# A minibinder against a ParB/Sulfiredoxin domain protein

A methionine sits at the heart of this binding site, offering a flexible, oily side chain on a helical surface rich in charged residues. The target is a ParB/Sulfiredoxin domain-containing protein from unclassified Candidatus Gastranaerophilales, possibly just one domain of it. All structures and binding outcomes here are computed, not measured.

Target: METTKDYERFKLLEFNRKGLDRKHINKIKDSISKNGYIGNPILVNDDFEIFDGQHRFTALKEMGLEIPYEVRNIAYDSIIDLNITQKKWAIEDYVNYYCEKDKNPNYTRLKRLCNELKCGCNLILIMGFRACINGDIRKKVKDGSLSFKMEEELKVNQFYKNFMTIAQNLKMKPATKMCSALADLSTRRGFNWTIMINKTSKYPTLAYNCRTQEEFIVMLKNIYNFNTRLAENRI

Starting binder: MKEFDFEKYKGQAGGVKAEEVSDKKSFYKLIDKKLEEGDNPFWQAVYDAVKYYIVELNDEEKVDEIIEWLKSQ

Predicted structure:
């Protein structure tokens, strides 16, 4: 185990840089200030790319301290496996990885849509699959098997247009929980986007502030069903 | 202007199999396949037009028009 202050020698991979959490770094800095550095060495490959200890490296660098490190020559895929087992990746980390590593067109499309619509990946996935991110979708994102093709892209764009119109009709911020509520309602038998849009345009005063997905579902369902004579047209 | 220009691309759609355009799901898969194979101005124009027809116009009949044209080539 060697130490150095040559911070410029170390390389943070793009997916590691985007996963840095300021709160976590600050906690590490506080611990180092009180207790000294007691962590494991920062693990790097022969190119000095950090594959373990990104937060600890950043904390030590910001404090001007020596970096304890160890060079290990492991495959890039093994680097990802180590990161998965030692820290929890967000959906965006997996998307960035599969875009960068193998130019996966499903993940490139997902990332492009996130940029175009200025939405987080979770929201795009909710719109494309018409459901909250469940274990099956999350598993497919993580293992690189997500299918996100033109059909899903069209669904996202159609949903987004309808969602923005509904939010505008109700004079409400297009919140994630509102999007999730609409995704739930949109899968119910008999749901019609044109009806939802027309009802929110005609009866916007029935809207009220909601904090939970379930509250949004109740509110939007009440608006949808308002003045609906035939029970078969109710959702 | 994103509507599909049939005159501009006349003769460029050869080799499309009937099963590849038998329904809209198959057609979307064909578009994805063609664009994943590399840069393709023809299939990019098809993609752009289909997206415009579905998202902006909500007009599936215009997509069917492209499908029937492809079958005729």

The binder has 73 residues, so every residue numbered above 100 is the target's. Binder helix 2 brings Y28, I31 and D32 to the methionine, M150, while helix 3 runs past M150, E153, L154 and N157. Each candidate is built on, and compared with, the current lead, initially the starting binder.

## D32Q/E36I/Y47W

Would D32Q/E36I/Y47W be a predicted gain or loss for binding?

Result: A large loss.

No reliable bound structure emerges. In the lead, D32 pairs with R109 and hydrogen-bonds to the M150 backbone, E36 pairs with K149, and Y47 hydrogen-bonds to E153. Removing both acids while enlarging residue 47 may undo this polar network.

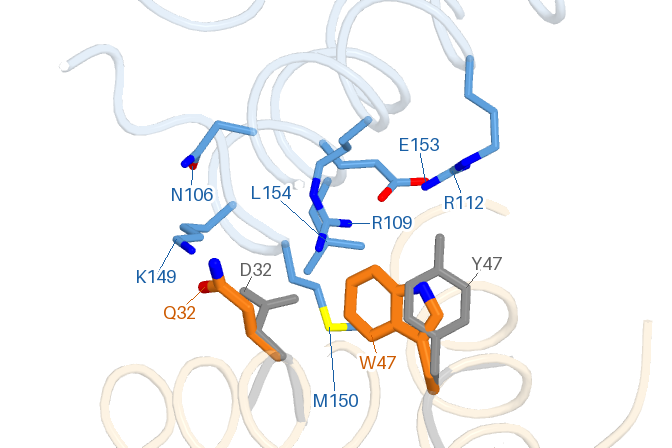
Y47W and D32Q are overlaid on the earlier pose near R109, M150 and E153, with old side chains gray, new ones orange and target residues blue. Dashes in these pictures mark polar contacts in a single prediction; the description keeps to bonds found in a majority of the models.

## K25A/Y47F/K51N/V55I

Does K25A/Y47F/K51N/V55I give better predicted affinity than the current lead has?

Result: No, poorer affinity.

F47 lacks the hydroxyl that bonded to E153, N51 gives up salt bridges to E116 and E153, and A25 only grazes E151. The E36–K149 pair also disappears. I55 reaches L154 and binder N58 gains hydrogen bonds, apparently without compensating.

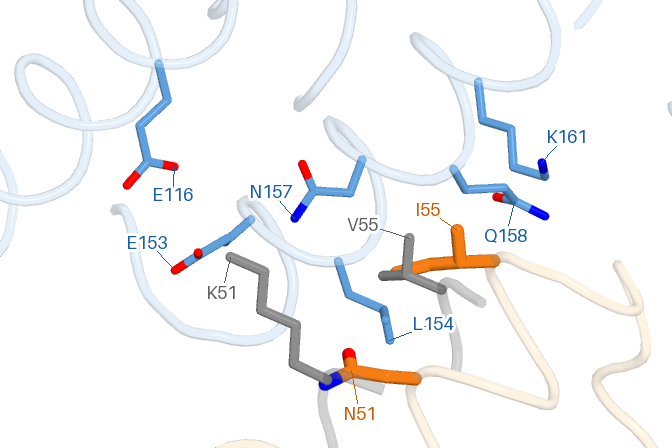
V55I and K51N are shown with E116, E153, L154 and N157.

## Q44W/L57E

Is Q44W/L57E expected to increase affinity?

Result: No; essentially no change is expected.

On helix 3, Q44 has no lasting contact, whereas W44 lies against P105, T108, R109 and R112, and binder D48 now pairs with R112. Helix 2 meanwhile loses contacts with E151 and M150, perhaps cancelling the benefit. Residue 57 stays uninvolved.

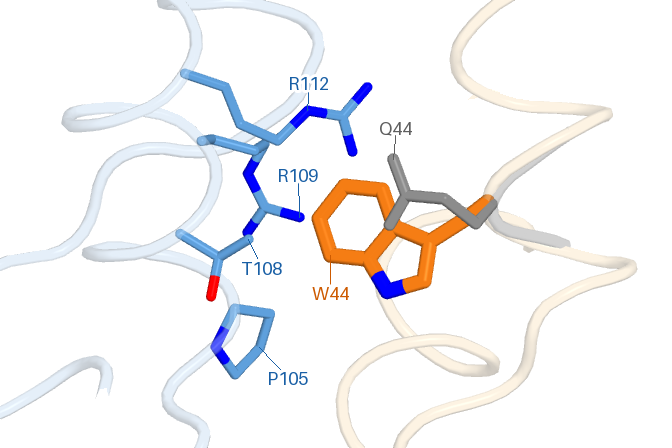
Q44W appears beside P105, T108, R109 and R112, with the old binder overlaid on the new pose.

## N40S/Q44W/Y47A/E61S

Is N40S/Q44W/Y47A/E61S expected to be affinity-enhancing or affinity-reducing?

Result: Expected to be enhancing.

W44 again covers the R109/R112 patch, where arginines suit an aromatic ring. A47 gives up the E153 bond and just brushes M150. Tryptophan may work better with a small neighbour at 47, though the serines, both out of contact, could contribute. This becomes the current lead.

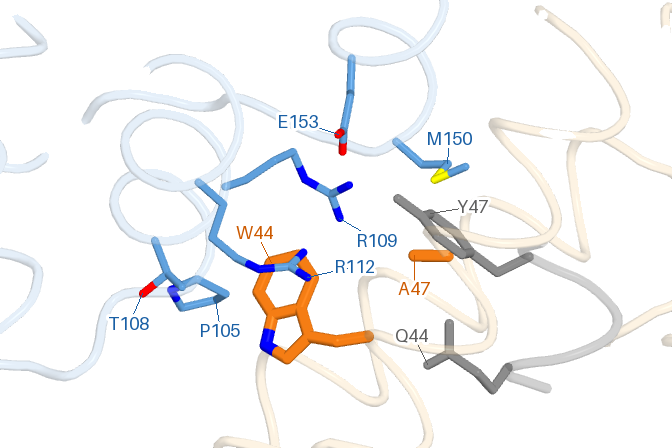
Y47A and Q44W are shown with R109, R112, M150 and E153.

## Y28N/D32L/W44F/I54V

Say we engineered Y28N/D32L/W44F/I54V into the binder. Predicted gain, loss, or no real change?

Result: A large loss.

The binder's placement becomes uncertain. Leucine cannot make D32's polar bonds, and the other mutations shrink side chains that cover M150, L154 and the arginine patch. Any of them could be responsible.

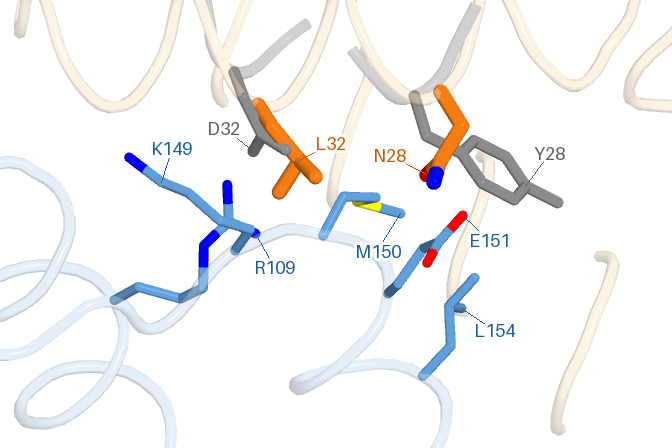
Y28N and D32L are overlaid on the earlier pose near R109, M150 and L154.

## K51S/D59S

Is the K51S/D59S variant predicted to lose affinity?

Result: No, it gains affinity.

Serine 51 trades lysine's salt bridges with E116 and E153 for a hydrogen bond to N157, while binder I31 and A47 settle against M150. The shorter side chain may let the helices sit closer. Loop residue 59 makes no contact, but its effect cannot be separated. This is the new lead.

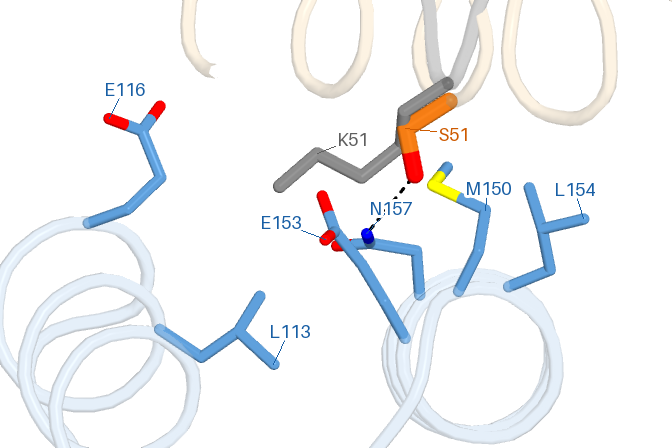
K51S is shown with E116, E153 and N157.

## Y28W/D32P/E36Q/V55I

Would Y28W/D32P/E36Q/V55I be a predicted gain or loss?

Result: A large loss.

No dependable pose is found. Proline removes D32's acid and probably distorts helix 2, while Q36 cannot form the K149 salt bridge. The larger side chains at 28 and 55 cannot be judged separately.

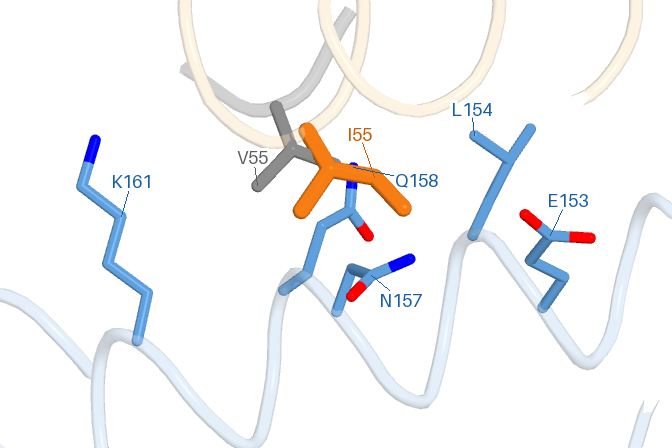
V55I is overlaid on the earlier pose near N157, Q158 and K161.

## S22K/W44R/S51K/I67K

Does S22K/W44R/S51K/I67K improve on the current lead's predicted affinity?

Result: No, affinity is poorer.

R44 leaves the patch that tryptophan covered, plausibly repelled by R109 and R112. K51 recovers its salt bridges, but the D48–R112 pair and the I54–L154 contact vanish. Residues 22 and 67 stay off the interface.

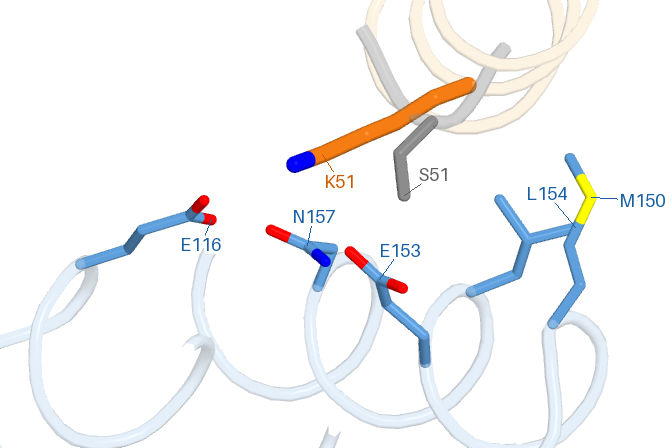
S51K is shown with E116, E153 and L154.

## K2T/V55Q

Is K2T/V55Q expected to increase affinity?

Result: No; a large decrease is expected.

T2 loses the salt bridge that K2 makes with E116. Q55 still touches N157 but loses valine's contact with Q158 and backbone hydrogen bond to K161. A compact, nonpolar residue may seat this end of helix 3 better, though either mutation could explain the drop.

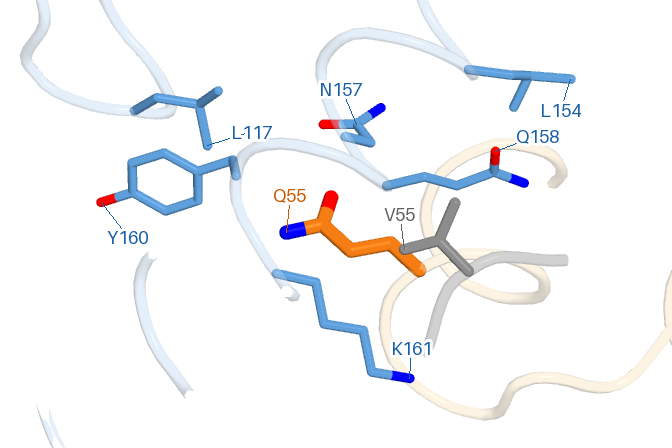
V55Q is shown with N157, Q158 and K161.

## Y28V/V55K

Is Y28V/V55K expected to be affinity-enhancing or affinity-reducing?

Result: Expected to be strongly reducing.

Y28 spans M150 and L154, whereas valine reaches only M150. K55 finds a salt bridge with E116 but lets go of Q158 and K161. The new charge pair seems a poor exchange for close fit.

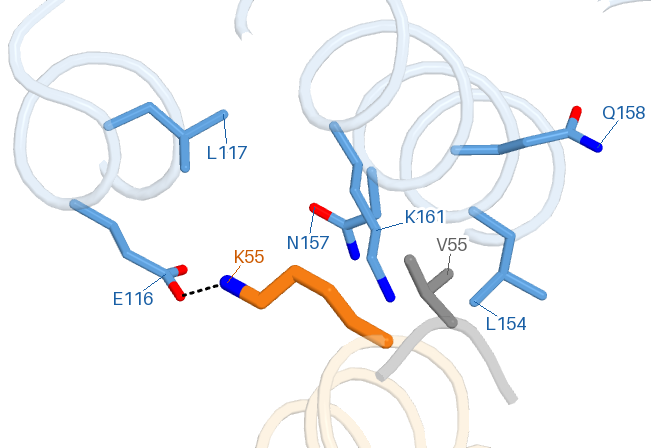
V55K is shown with E116, N157, Q158 and K161.

## V21I/W44Q/A47Y/I54S

Say we introduced V21I/W44Q/A47Y/I54S. Predicted gain, loss, or no real change?

Result: A large loss.

Q44 abandons the arginine patch, and S54 swaps nonpolar contact with L154 for a backbone bond to Q158. Y47 hydrogen-bonds to R109 and E153, which apparently cannot replace the lost hydrophobic cover. Residue 21 touches nothing on the target.

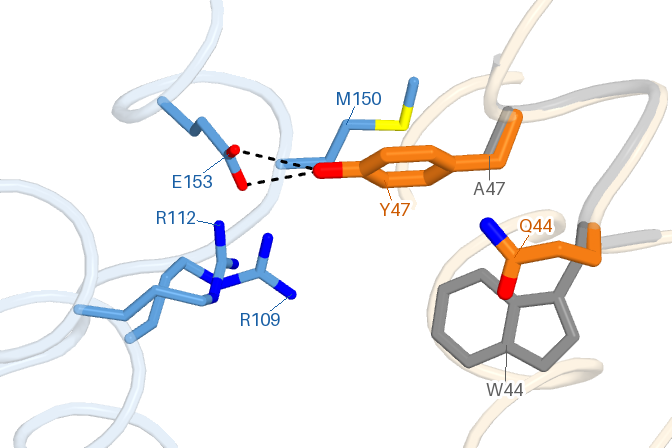
A47Y and W44Q appear near R109, R112 and E153, with the old binder overlaid on the new pose.

## G15K/A47Y/S51K/I54S

Is the G15K/A47Y/S51K/I54S variant predicted to lose affinity?

Result: Yes, much affinity is lost.

Y47 and K51 regain their bonds to E153, but D32 loses R109, and S54 scarcely reaches L154. Even with W44 present, bulk at 47 and 51 with a small polar residue at 54 seems a poor fit. K15 makes no contact.

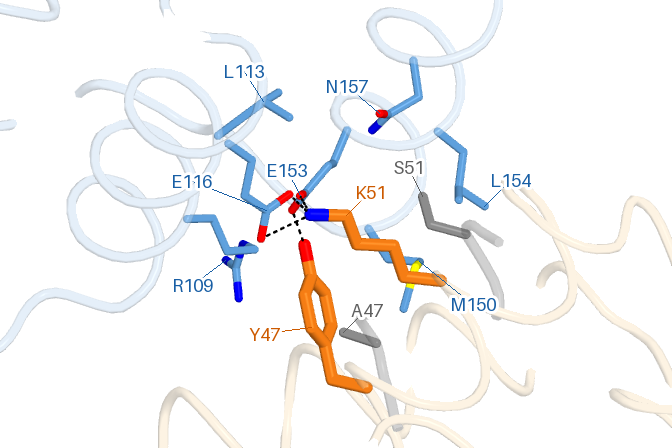
S51K and A47Y are shown with R109, E116, M150 and E153.

## A47Q/V55I

Would A47Q/V55I be a predicted gain or loss?

Result: A loss.

Q47 adds hydrogen bonds to R109 and E153, and I55 adds contact with L154. However, binder I31 and D32 no longer nestle against M150. The extra bulk may push helix 2 off the methionine.

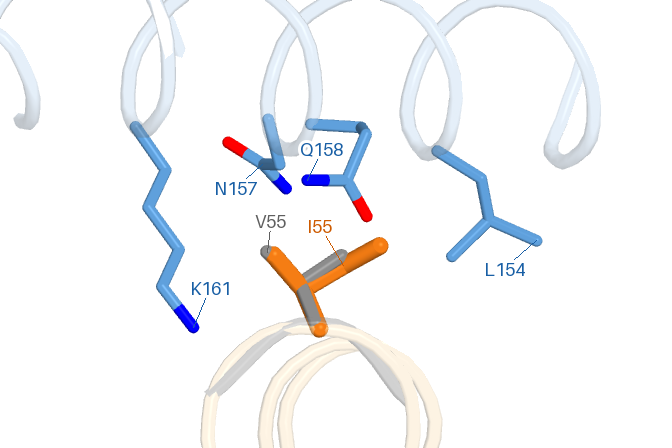
V55I is shown with L154, N157, Q158 and K161.

## A47T/I54L/K71L

Does A47T/I54L/K71L give better predicted affinity than the current lead has?

Result: Yes, better affinity.

T47 touches M150 as alanine does, L54 keeps isoleucine's contact with L154, and L71 on helix 4 stays off the interface. D32 fits M150 less closely but keeps its polar bonds. The contacts do not explain the gain; subtler shape matching or a steadier fold might. All three mutations carry forward.

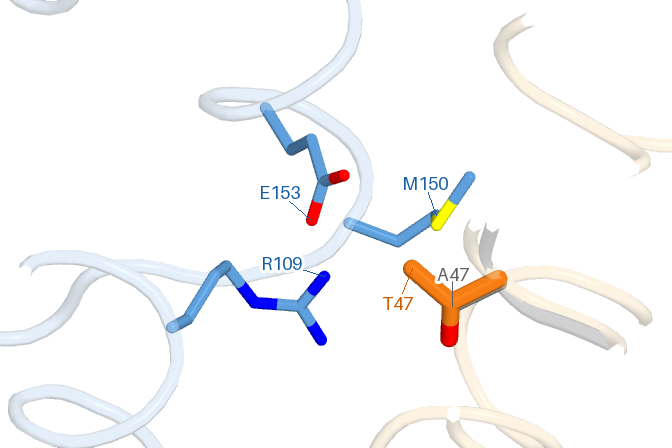
A47T is shown with R109, M150 and E153.

## K2M/D32W/L54F

Is K2M/D32W/L54F expected to increase affinity?

Result: No; a large decrease is expected.

The complex cannot be modelled reliably. M2 has no charge to pair with E116, and W32 puts a bulky ring where a small acid meets R109 and the M150 backbone. F54 may also crowd L154.

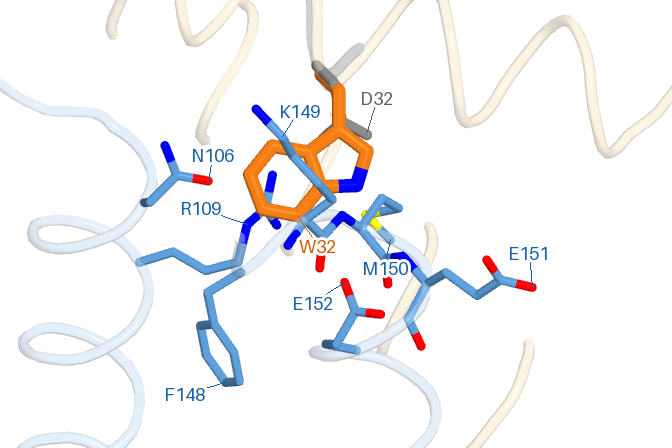
D32W is overlaid on the earlier pose near R109, K149 and M150.

## D32E/W44A/L54I/E56D

Is D32E/W44A/L54I/E56D expected to be affinity-enhancing or affinity-reducing?

Result: Expected to be strongly reducing.

There is no trustworthy pose. E32 keeps the charge but may be too long for aspartate's bonds. A44 also removes the ring covering the arginines, so the cause is unresolved. L54I restores an earlier residue, and E56 only grazes K161 in the lead.

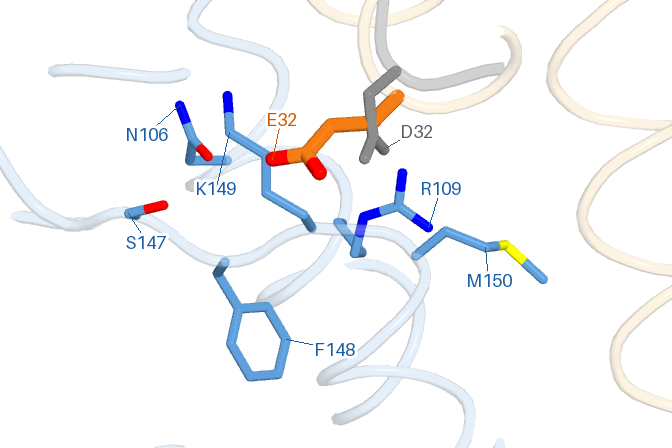
D32E is overlaid on the earlier pose near R109, K149 and M150.

## S22K/F27L/W44Q/S51K

Say we built in S22K/F27L/W44Q/S51K. Predicted gain, loss, or no real change?

Result: A loss.

Q44 hydrogen-bonds to R112 but leaves T108 and R109 uncovered. K51 swaps the N157 bond for salt bridges to E116 and E153. These polar links appear worth less than what they replace. Residues 22 and 27 lie outside the interface.

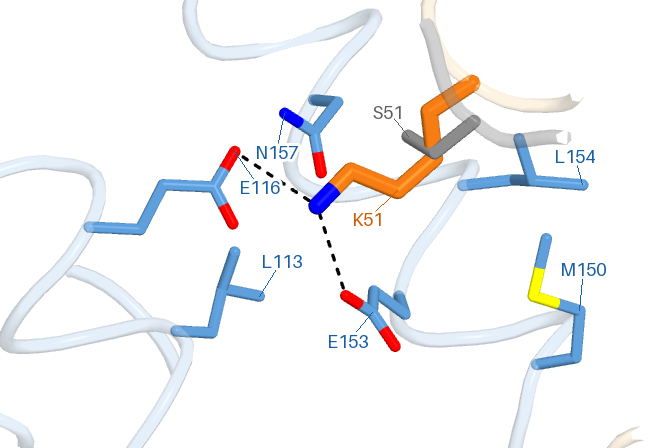
S51K is shown with E116, E153 and N157.

## Y28I/L35Y

Is the Y28I/L35Y variant predicted to lose affinity?

Result: Yes, much affinity is lost.

I28 keeps M150 but misses L154, and binder I31 slips off M150. Where L35 only skims P105 and R109, Y35 leans on R109 and hydrogen-bonds to R112. W44 loses T108 and R109, suggesting that the two rings compete for space.

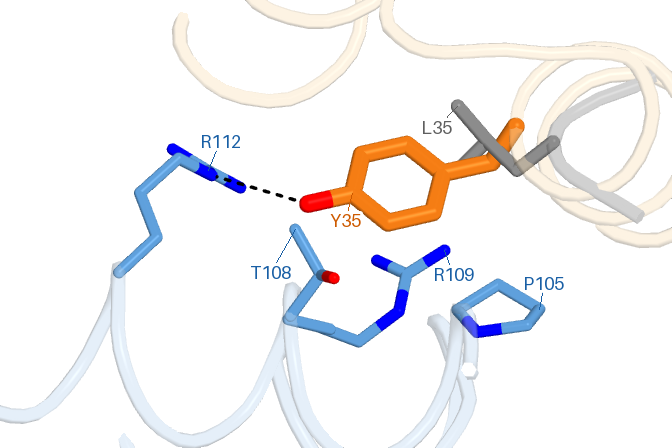
L35Y is shown with P105, T108, R109 and R112.

## The final design

The best design is the A47T/I54L/K71L candidate. Relative to the start it carries N40S/Q44W/Y47T/K51S/I54L/D59S/E61S/K71L, and it is predicted to bind far better, with a confidently modelled interface.

Final binder: MKEFDFEKYKGQAGGVKAEEVSDKKSFYKLIDKKLEEGDSPFWWAVTDAVSYYLVELNSESKVDEIIEWLLSQ

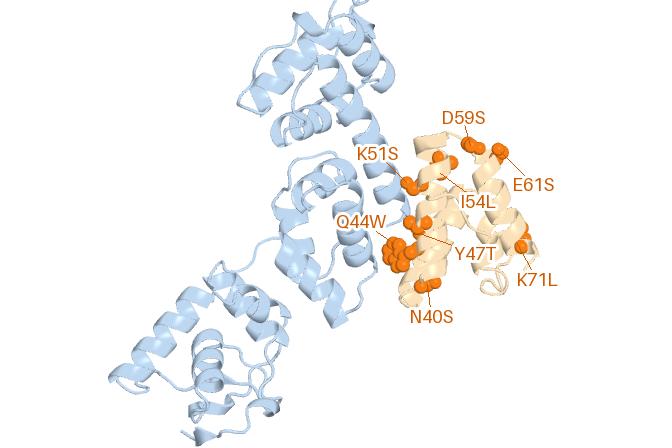
The final complex shows the target in pale blue, the binder in pale orange and the changed side chains as orange spheres.

## What this target wants

The predictions favor a hydrophobic core over M150 and L154, supplied by binder Y28, I31, V50 and L54. Tyrosine at 28 spans both target residues, which valine and isoleucine do not. Position 54 suits leucine or isoleucine, and 55 suits a compact valine against N157, Q158 and K161.

They also favor aspartate at 32, bonded to R109 and the M150 backbone. Every candidate that replaces it loses a reliable pose, although always alongside other mutations. The lead's other charge pairs are E36–K149, D48–R112 and K2–E116.

Tryptophan at 44 is favored over T108, R109 and R112, together with small residues further along helix 3: alanine or threonine at 47 and serine at 51.

Candidates fare worse in the predictions when they return long side chains to 47 or 51, put polar ones at 54 or 55, or place another ring beside W44. On this surface, an added salt bridge or hydrogen bond seems not to pay when it costs close packing.